# Reading an antibody interface on a plant lipid-transfer protein, one substitution at a time

The target is a non-specific lipid-transfer protein from flowering plants, one of a family of small, helical, disulfide-rich proteins that carry lipids. The binder is an antibody Fv, a heavy-chain and a light-chain variable domain. All structures and effects described here were worked out by computation, not measured in the laboratory.

Target sequence: MASLKVTMAFMMLLLLQESEAAISCNDVTKNLMPCVSYLMSGSGKPPSACCDGAKALSLAATSSDDKKAACECIKSVAGNVKYNAKLAEDLPGNCGITLPFSISAGIDCSKIS

Starting design: VH: EVQLVESGGGLVQPGGSLRLSCAASGFTLSNYFMHWVRQAPGKGLEWVAYIFDGINFKSYADSVKGRFTISADTSKNTAYLQMNSLRAEDTAVYYCARADPVEGDDDDDYGPETIRYWGQGTLVTVSS VL: DIQMTQSPSSLSASVGDRVTITCRASQSIKNYLAWYQQKPGKAPKLLIYSASTLQSGVPSRFSGSRSGTDFTLTISSLQPEDFATYYCQQGKRLPYTFGQGTKVEIK

Modelled complex:
């Protein structure tokens, strides 16, 4: 009885530690700050600082949990209607990076692997 | 005329809380990147946080993440810095600042923002 | 984080002297470098942005230049009002980072 309860608590602690993402929304918005003016009112190519930030974020998001955390942050921001959706959709391609999701409020972050 | 006026500084014990205000005039605050930058007595400048309230963009330096919250109230044209779990190393003059866009170069149509206007600062002292 | 190494930490100079202050970035920041002047008890004041562009209302004796990751602020003929502390700041990536400052004092 006591041995089984201790074993279950230890297993639950291990599971909690394994599921924690290393990428926070603070990291996302820190890296993507140079993209904001471009996404709000720009045209043409994204600034190099924007692409550098997006690439750094893409490279840092190595685990499924990292990618889901970044996705949830971007989904939250994309719920604002004050940005140019076409520029946001095209941003990864225009920066030469691949994201496991599109930049939109409609993203299903649970399906990212 | 662009003006930024900080208030809310004072003496507080470690573990305490304080809220700083940055009243903006001469511009609409939510259209610009607003920053907090601090300077410990006799030391250099340290970036703390930004907000671009227009699309809910905000971020924090690692040294304050989880303890400080930046926000804005568009109806009052005011930015805020809520500081919780204060430590002695948070002792500093806190400046509110507005960043402006700058021209791009041959490779960029848009440059990153440049901090152009600063408030007078408000002193926060965290001491036992 | 991008580190900004500023030198010297202090210098003494006379009115009329040419003063040079340098900053080195730990990685490329292109031209996203600003210079600020700060007098005691006052907020920083923008002098130069984009490495070499003079802010409106700043005297032409101030100039900035870039060579790779090395940046220079030059005051061609120091005036009494130029005795202050000067900071460089990179604006390419957050966190924005500042040099540790250069205090320019009367000799």

Residues are numbered sequentially along each chain, so antibody numbers may differ from standard schemes.

In its modelled pose, the starting design sits on a mostly helical face of the target. Heavy-chain CDR-H2 supplies much of the contact. F52, I55 and F57 lie against a greasy patch that includes target V36, while S59, Y60 and D62 reach polar partners at target N26 and K30. Heavy-chain F33 and Y50 meet target M33. Heavy-chain CDR-H3 covers the stretch from target P47 to A49 and also reaches S37. The light chain closes the other side: K30 meets target S48, K92 meets A49 and D52, R93 meets N31, and L94 rests on K30 and M33.

Each candidate below changes the best design so far, beginning with this one.

## 1. Heavy-chain F57P

Problem: What happens when F57, in CDR-H2, becomes proline?

Solution: The substitution is predicted to be strongly damaging, and the best design so far stays as it is. F57 packs against target T29, L32, M33, V36 and V77. With proline, the model settles on no reliable pose, so no replacement contacts can be read. A likely reason is that proline is smaller and stiffens the loop.

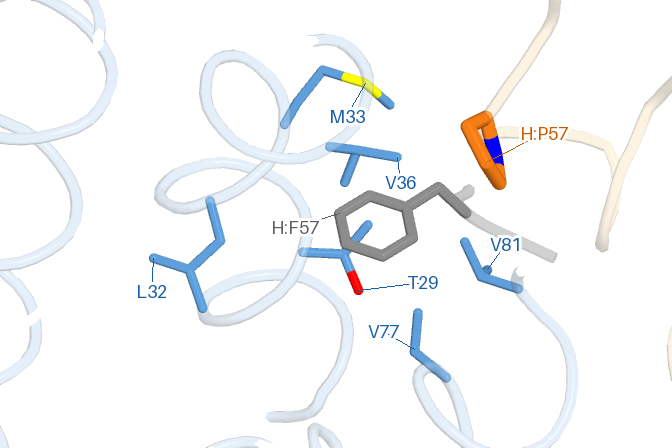
Close-up of heavy-chain F57P, with the old side chain in gray, the new one in orange and target residues including T29, M33, V36 and V77 in blue. Dashes in these pictures mark polar contacts in a single prediction; some don't hold up in repeat predictions, and the text doesn't count them.

## 2. Heavy-chain G54L

Problem: Can G54, in the same CDR-H2 loop, be exchanged for leucine?

Solution: Predicted affinity decreases sharply, so the candidate is not carried forward. Glycine has no side chain and makes only slight contact with target N80. The leucine version gives no dependable pose. Perhaps the added bulk cannot be accommodated here, though without a pose this remains a guess.

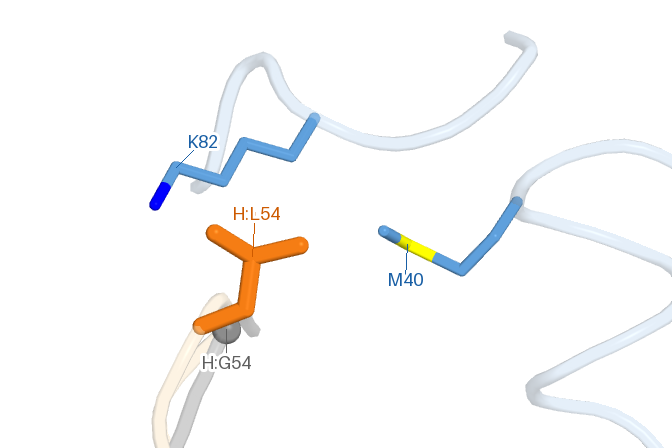
Close-up of heavy-chain G54L laid onto the earlier design's pose, with target M40 and K82 shown.

## 3. Light-chain L94S

Problem: How does the interface respond when L94, in CDR-L3, becomes serine?

Solution: This substitution is computed to be highly unfavorable, leaving the best design so far unchanged. L94 packs on target K30 and M33, and the serine candidate has no trustworthy pose. Serine is small and polar, so it probably cannot replace leucine's hydrophobic contact with M33.

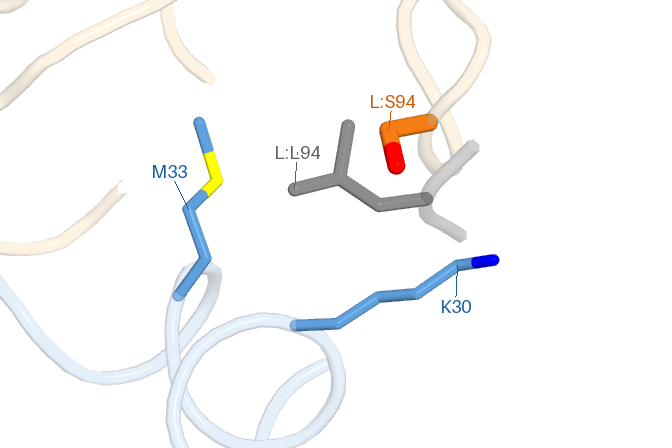
Close-up of light-chain L94S beside target K30 and M33.

## 4. Heavy-chain Y50W + light-chain R93S

Problem: What do tryptophan at Y50, in CDR-H2, and serine at R93, in CDR-L3, do together?

Solution: The pair is predicted to be tolerated, with affinity about level, and it is not carried forward. The Y50 side chain hydrogen-bonds to the backbone of target T29 and packs on M33; W50 drops that bond but packs on both residues. R93 loses its hydrogen bond to target N31, and S93 finds no steady partner. Elsewhere, heavy-chain D107 gains a backbone hydrogen bond to target K45, while S59, K65 and P112 each lose a contact. These gains and losses may roughly cancel, but the two effects cannot be separated.

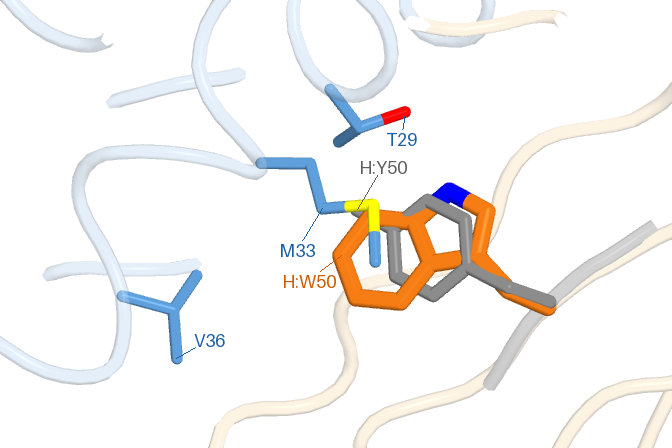
Close-up of heavy-chain Y50W near target T29, M33 and V36.

## 5. Light-chain K92F

Problem: What if K92, in CDR-L3, becomes phenylalanine?

Solution: The change is computed to be favorable, and this candidate becomes the best design so far. K92 packs on target A49 and forms a salt bridge with D52. F92 gives up that charge pairing but packs on S48, A49 and D52. Neighboring light-chain R93 moves from its hydrogen bond with N31 to a salt bridge with D52, so the acidic residue keeps a charged partner. Heavy-chain P112 loses its contact with A49. The broader aromatic surface plausibly accounts for the gain.

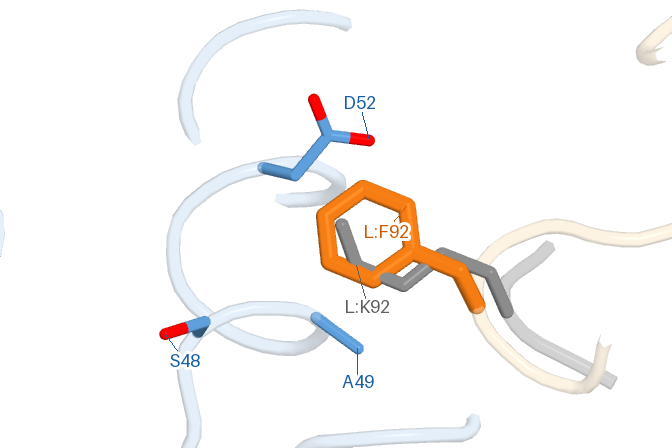
Close-up of light-chain K92F against target S48, A49 and D52.

## 6. Light-chain L94V

Problem: Would valine serve in place of leucine at position 94 in CDR-L3?

Solution: Predicted affinity decreases, and L94 is retained. Both side chains pack on target K30 and M33, so the list of partners does not explain the loss. Valine is one carbon shorter, which may leave the contact less well filled.

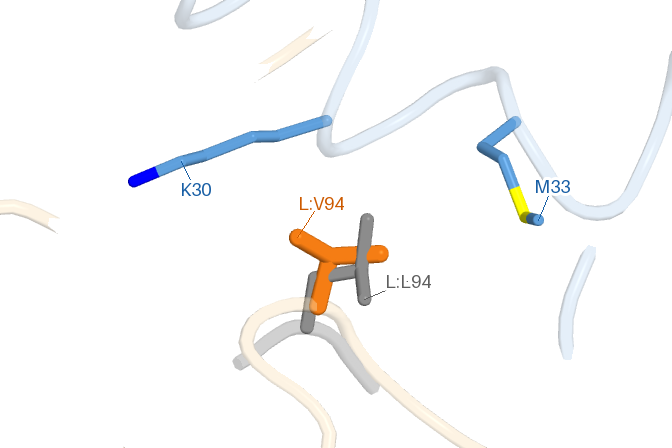
Close-up of light-chain L94V beside target K30 and M33.

## 7. Heavy-chain F33L + light-chain F92D

Problem: What follows from leucine at F33, in CDR-H1, combined with aspartate at F92, in CDR-L3?

Solution: Together they are predicted to be damaging, and neither is kept. F33 packs on target M33 and V36, whereas L33 keeps only M33. F92 touches S48, A49 and D52; D92 holds none of them steadily. The whole pose shifts, and heavy-chain Y50 loses its contacts with T29 and M33, although F52 and F57 each pick up one. Placing an acidic side chain near target D52 is a plausible problem, but F33L may contribute too.

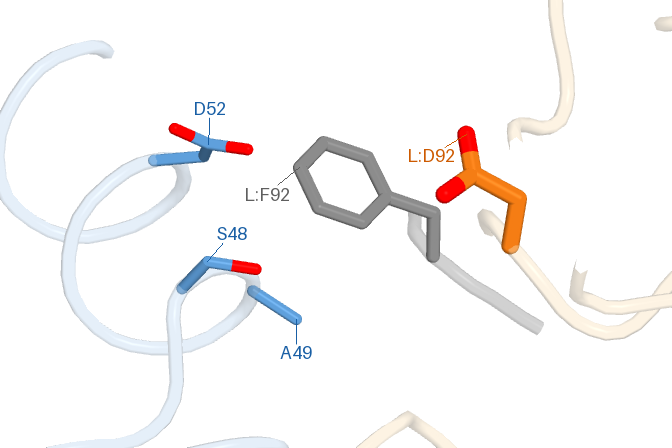
Close-up of light-chain F92D near target S48, A49 and D52.

## 8. Heavy-chain E113D

Problem: Does shortening the acidic side chain at E113, in CDR-H3, to aspartate matter?

Solution: Hardly, according to the model: predicted affinity is about the same, and the best design so far stays in place. Both E113 and D113 hydrogen-bond to target S37. They share the same acidic group, which probably explains why the shorter version is tolerated.

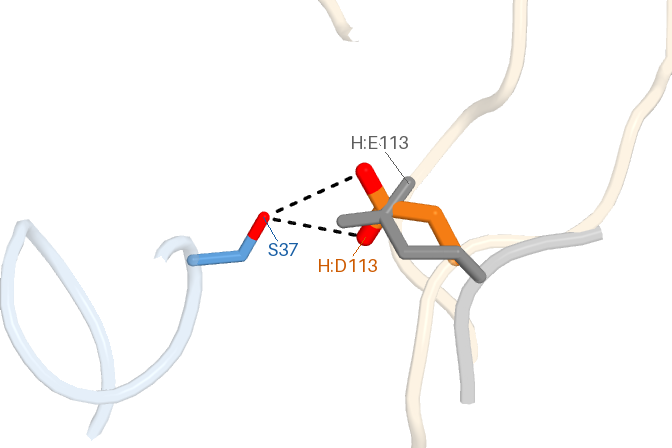
Close-up of heavy-chain E113D at target S37.

## 9. Light-chain R93D

Problem: What becomes of the interface if R93, in CDR-L3, turns into aspartate?

Solution: The candidate is computed to be severely unfavorable and is set aside. In the best design so far, R93 forms a salt bridge with target D52. Aspartate reverses the charge, and no credible pose emerges. Repulsion between two acidic residues is a reasonable inference.

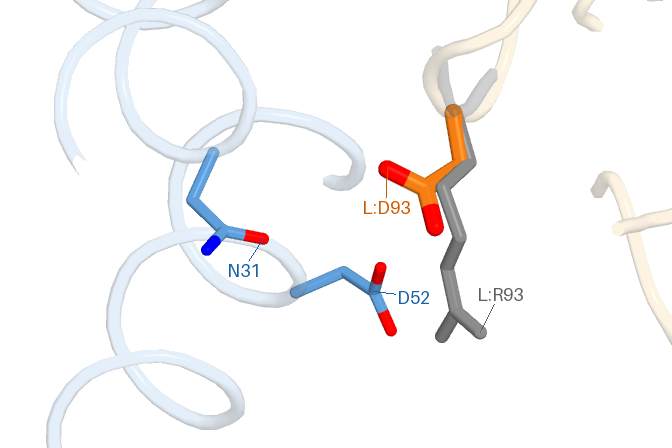
Close-up of light-chain R93D laid onto the earlier design's pose, with target N31 and D52 shown.

## 10. Heavy-chain S59N + light-chain F92Q

Problem: How do asparagine at S59, in CDR-H2, and glutamine at F92, in CDR-L3, fare as a pair?

Solution: Predicted affinity falls, so both original residues remain. The S59 side chain bonds to target N26, including its backbone, and packs on K30. N59 still reaches the backbone of N26, adds the backbone of K30 and bonds to T29. Yet nearby heavy-chain K58 and Y60 lose their backbone hydrogen bonds to T29, N26 and K30. Meanwhile, Q92 trades the packing of F92 for one hydrogen bond to D52. Losing the aromatic surface may hurt, but the pair does not show which substitution matters more.

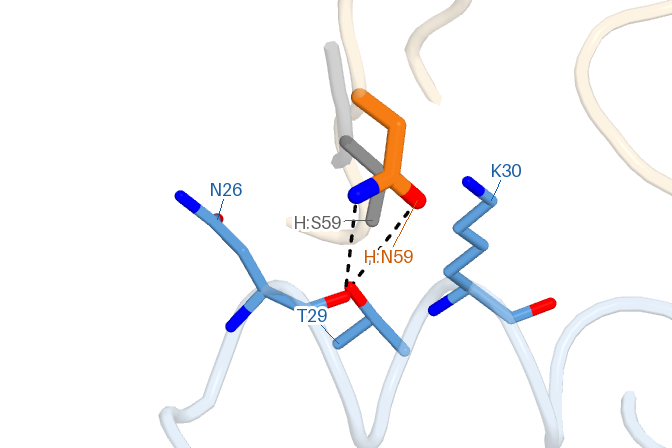
Close-up of heavy-chain S59N with target N26, T29 and K30.

## 11. Heavy-chain D107N + light-chain L94Y

Problem: What is the result of asparagine at D107, in CDR-H3, and tyrosine at L94, in CDR-L3?

Solution: The combination is predicted to be strongly damaging, and the best design so far stands. D107 has no steady target contact, while L94 packs on target K30 and M33. The new model offers no pose firm enough to interpret. Tyrosine may be too large for leucine's place, but D107N has not been tested separately.

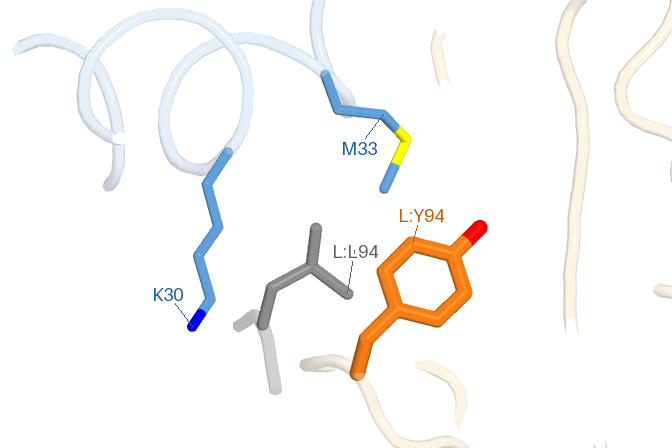
Close-up of light-chain L94Y near target K30 and M33.

## 12. Heavy-chain D108H

Problem: Does histidine at D108, in CDR-H3, alter the balance?

Solution: Very little: the substitution is predicted to be tolerated, with no clear change in affinity, and it is not carried forward. D108 only grazes target P46, P47 and S48. H108 packs on all three and hydrogen-bonds to S48 and to the backbone of P46, while heavy-chain E113 gains contact with M33. The contacts do not explain why these additions bring no predicted benefit.

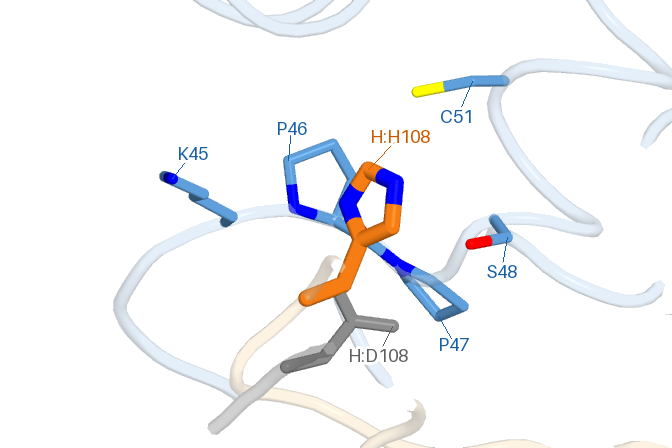
Close-up of heavy-chain D108H around target P46, P47 and S48.

## 13. Heavy-chain I55R

Problem: What happens when I55, in CDR-H2, is replaced by arginine?

Solution: Predicted affinity increases, and the candidate becomes the best design so far. I55 packs on target V36 and V81. R55 leaves them, packing on N80 and hydrogen-bonding to it instead. Nearby heavy-chain N56 gains a hydrogen bond to target S76, and D108 packs on S48, while F57 loses L32. A long, polar side chain probably suits N80 better than a purely hydrophobic one.

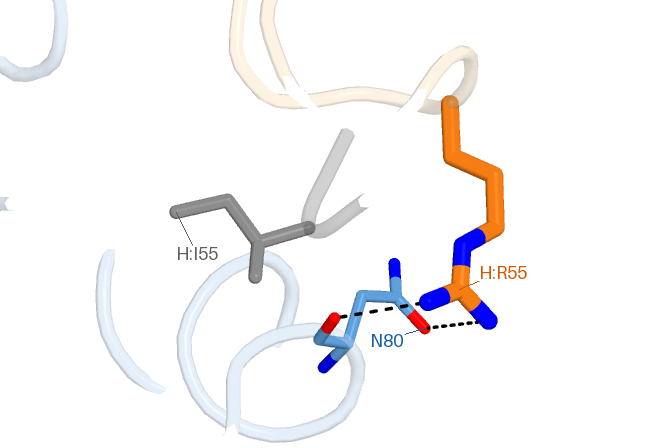
Close-up of heavy-chain I55R at target N80, with the old binder laid onto the new pose.

## 14. Heavy-chain R55I + light-chain F92L

Problem: What if R55, in CDR-H2, returns to isoleucine while F92, in CDR-L3, becomes leucine?

Solution: Together these substitutions are computed to be highly unfavorable, and neither is adopted. I55 swaps the contacts with target N80 for packing on V36, M40 and V81. L92 keeps A49 but loses S48 and D52. Heavy-chain N56 also loses its bond to S76, D108 its contact with P47, and light-chain R93 its salt bridge with D52. Loss of polar and charged partners on both sides probably contributes, in shares that cannot be assigned.

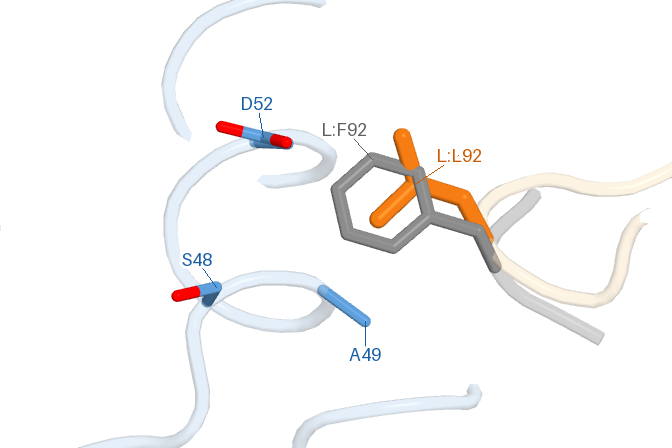
Close-up of light-chain F92L with target S48, A49 and D52.

## 15. Heavy-chain F52Y + heavy-chain E113N

Problem: Can tyrosine at F52, in CDR-H2, and asparagine at E113, in CDR-H3, work together?

Solution: The pair is predicted to be damaging, so F52 and E113 stay. Y52 packs on target V36 and M40 just as F52 does. At position 113, however, the hydrogen bond to S37 gives way to a faint touch. Losing the acidic group may be part of the cause, though the contribution of F52Y is not isolated.

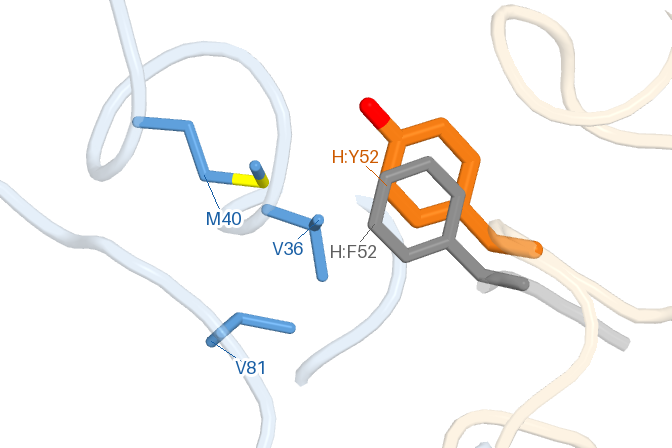
Close-up of heavy-chain F52Y near target V36, M40 and V81.

## 16. Light-chain F92N

Problem: How does asparagine perform alone at F92, in CDR-L3?

Solution: It is computed to be unfavorable, and F92 is retained. F92 packs on target S48, A49 and D52, whereas N92 only brushes P34 and A49. Light-chain Y32 loses its contacts with A49, and R93 exchanges its salt bridge with D52 for a hydrogen bond to N31. Asparagine is smaller and lacks an aromatic ring, a likely reason for the weaker packing.

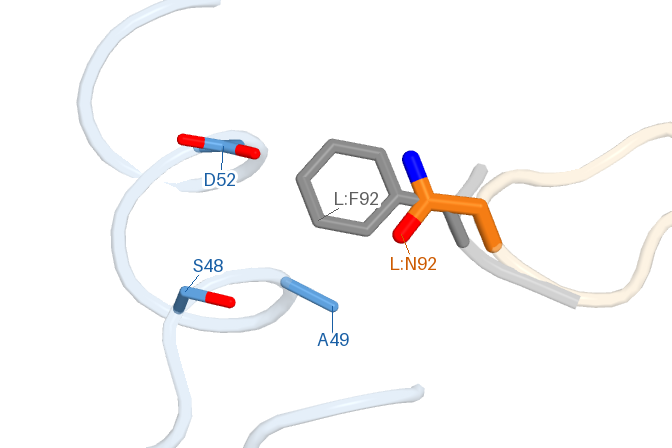
Close-up of light-chain F92N beside target S48, A49 and D52.

## 17. Heavy-chain F57L + heavy-chain K58L

Problem: What do two neighboring leucines, at F57 and K58 in CDR-H2, do?

Solution: The pair is predicted to be advantageous and becomes the best design so far. L57 packs on target T29, V36 and V77, as F57 does. Position 58 keeps its hydrogen bond to T29, which comes from the binder's backbone rather than its side chain. Heavy-chain N56 gains a bond to the backbone of S76, while F52 loses V36. These modest changes do not fully explain the improvement, and neither leucine can claim it alone.

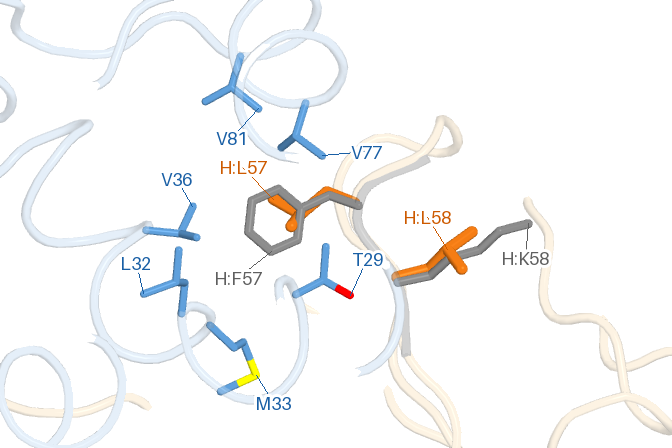
Close-up of heavy-chain F57L + K58L over target T29, V36 and V77.

## The final design

The overall best design carries light-chain K92F and heavy-chain I55R, F57L and K58L. Its predicted affinity is far higher than the starting design's, and its modelled interface is confident. Whether it truly binds remains unknown.

Final design: VH: EVQLVESGGGLVQPGGSLRLSCAASGFTLSNYFMHWVRQAPGKGLEWVAYIFDGRNLLSYADSVKGRFTISADTSKNTAYLQMNSLRAEDTAVYYCARADPVEGDDDDDYGPETIRYWGQGTLVTVSS VL: DIQMTQSPSSLSASVGDRVTITCRASQSIKNYLAWYQQKPGKAPKLLIYSASTLQSGVPSRFSGSRSGTDFTLTISSLQPEDFATYYCQQGFRLPYTFGQGTKVEIK

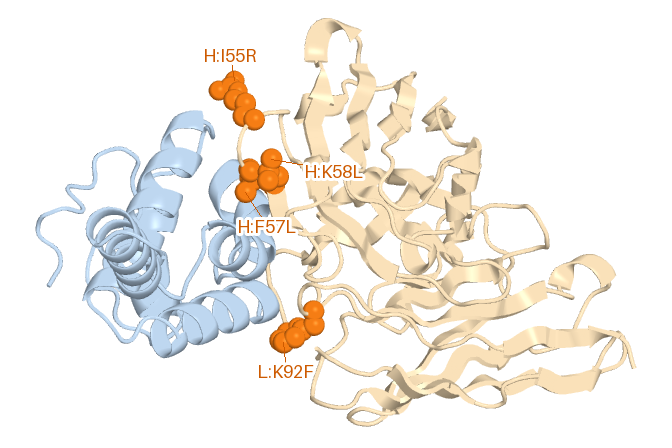
The whole final complex, with the target in pale blue, the binder in pale orange and the side chains that differ from the start as orange spheres.

## What this target wants from a binder

The predictions favor a binder that matches hydrophobic surface with hydrophobic side chains and answers the polar edges with suitable partners.

On the light chain, position 94 favors leucine against target K30 and M33. Serine and valine each do worse alone, and tyrosine fails in a pair. Position 92 favors phenylalanine over S48, A49 and D52. Lysine is weaker and asparagine is worse; aspartate, glutamine and leucine also lose, but only in combinations. Beside it, arginine at 93 can pair with D52, and aspartate there is best avoided. Serine at 93 was tolerated only alongside Y50W, before F92 was in place.

In heavy-chain CDR-H2, position 55 favors arginine facing N80. Position 57 accepts phenylalanine or leucine against T29, V36 and V77, but not proline. Leucine at 58 is supported only together with leucine at 57. Glycine at 54 is best left alone.

In CDR-H3, position 113 favors an acidic side chain near S37, with glutamate and aspartate about equal; the case against asparagine is less certain because F52Y came with it. Position 108 accepts aspartate or histidine.

Heavy-chain F33, F52 and S59 are sensible to keep, although their replacements were tried only in pairs. Heavy-chain D62, which forms a salt bridge with target K30, was never varied, so its importance is inferred from its contact alone.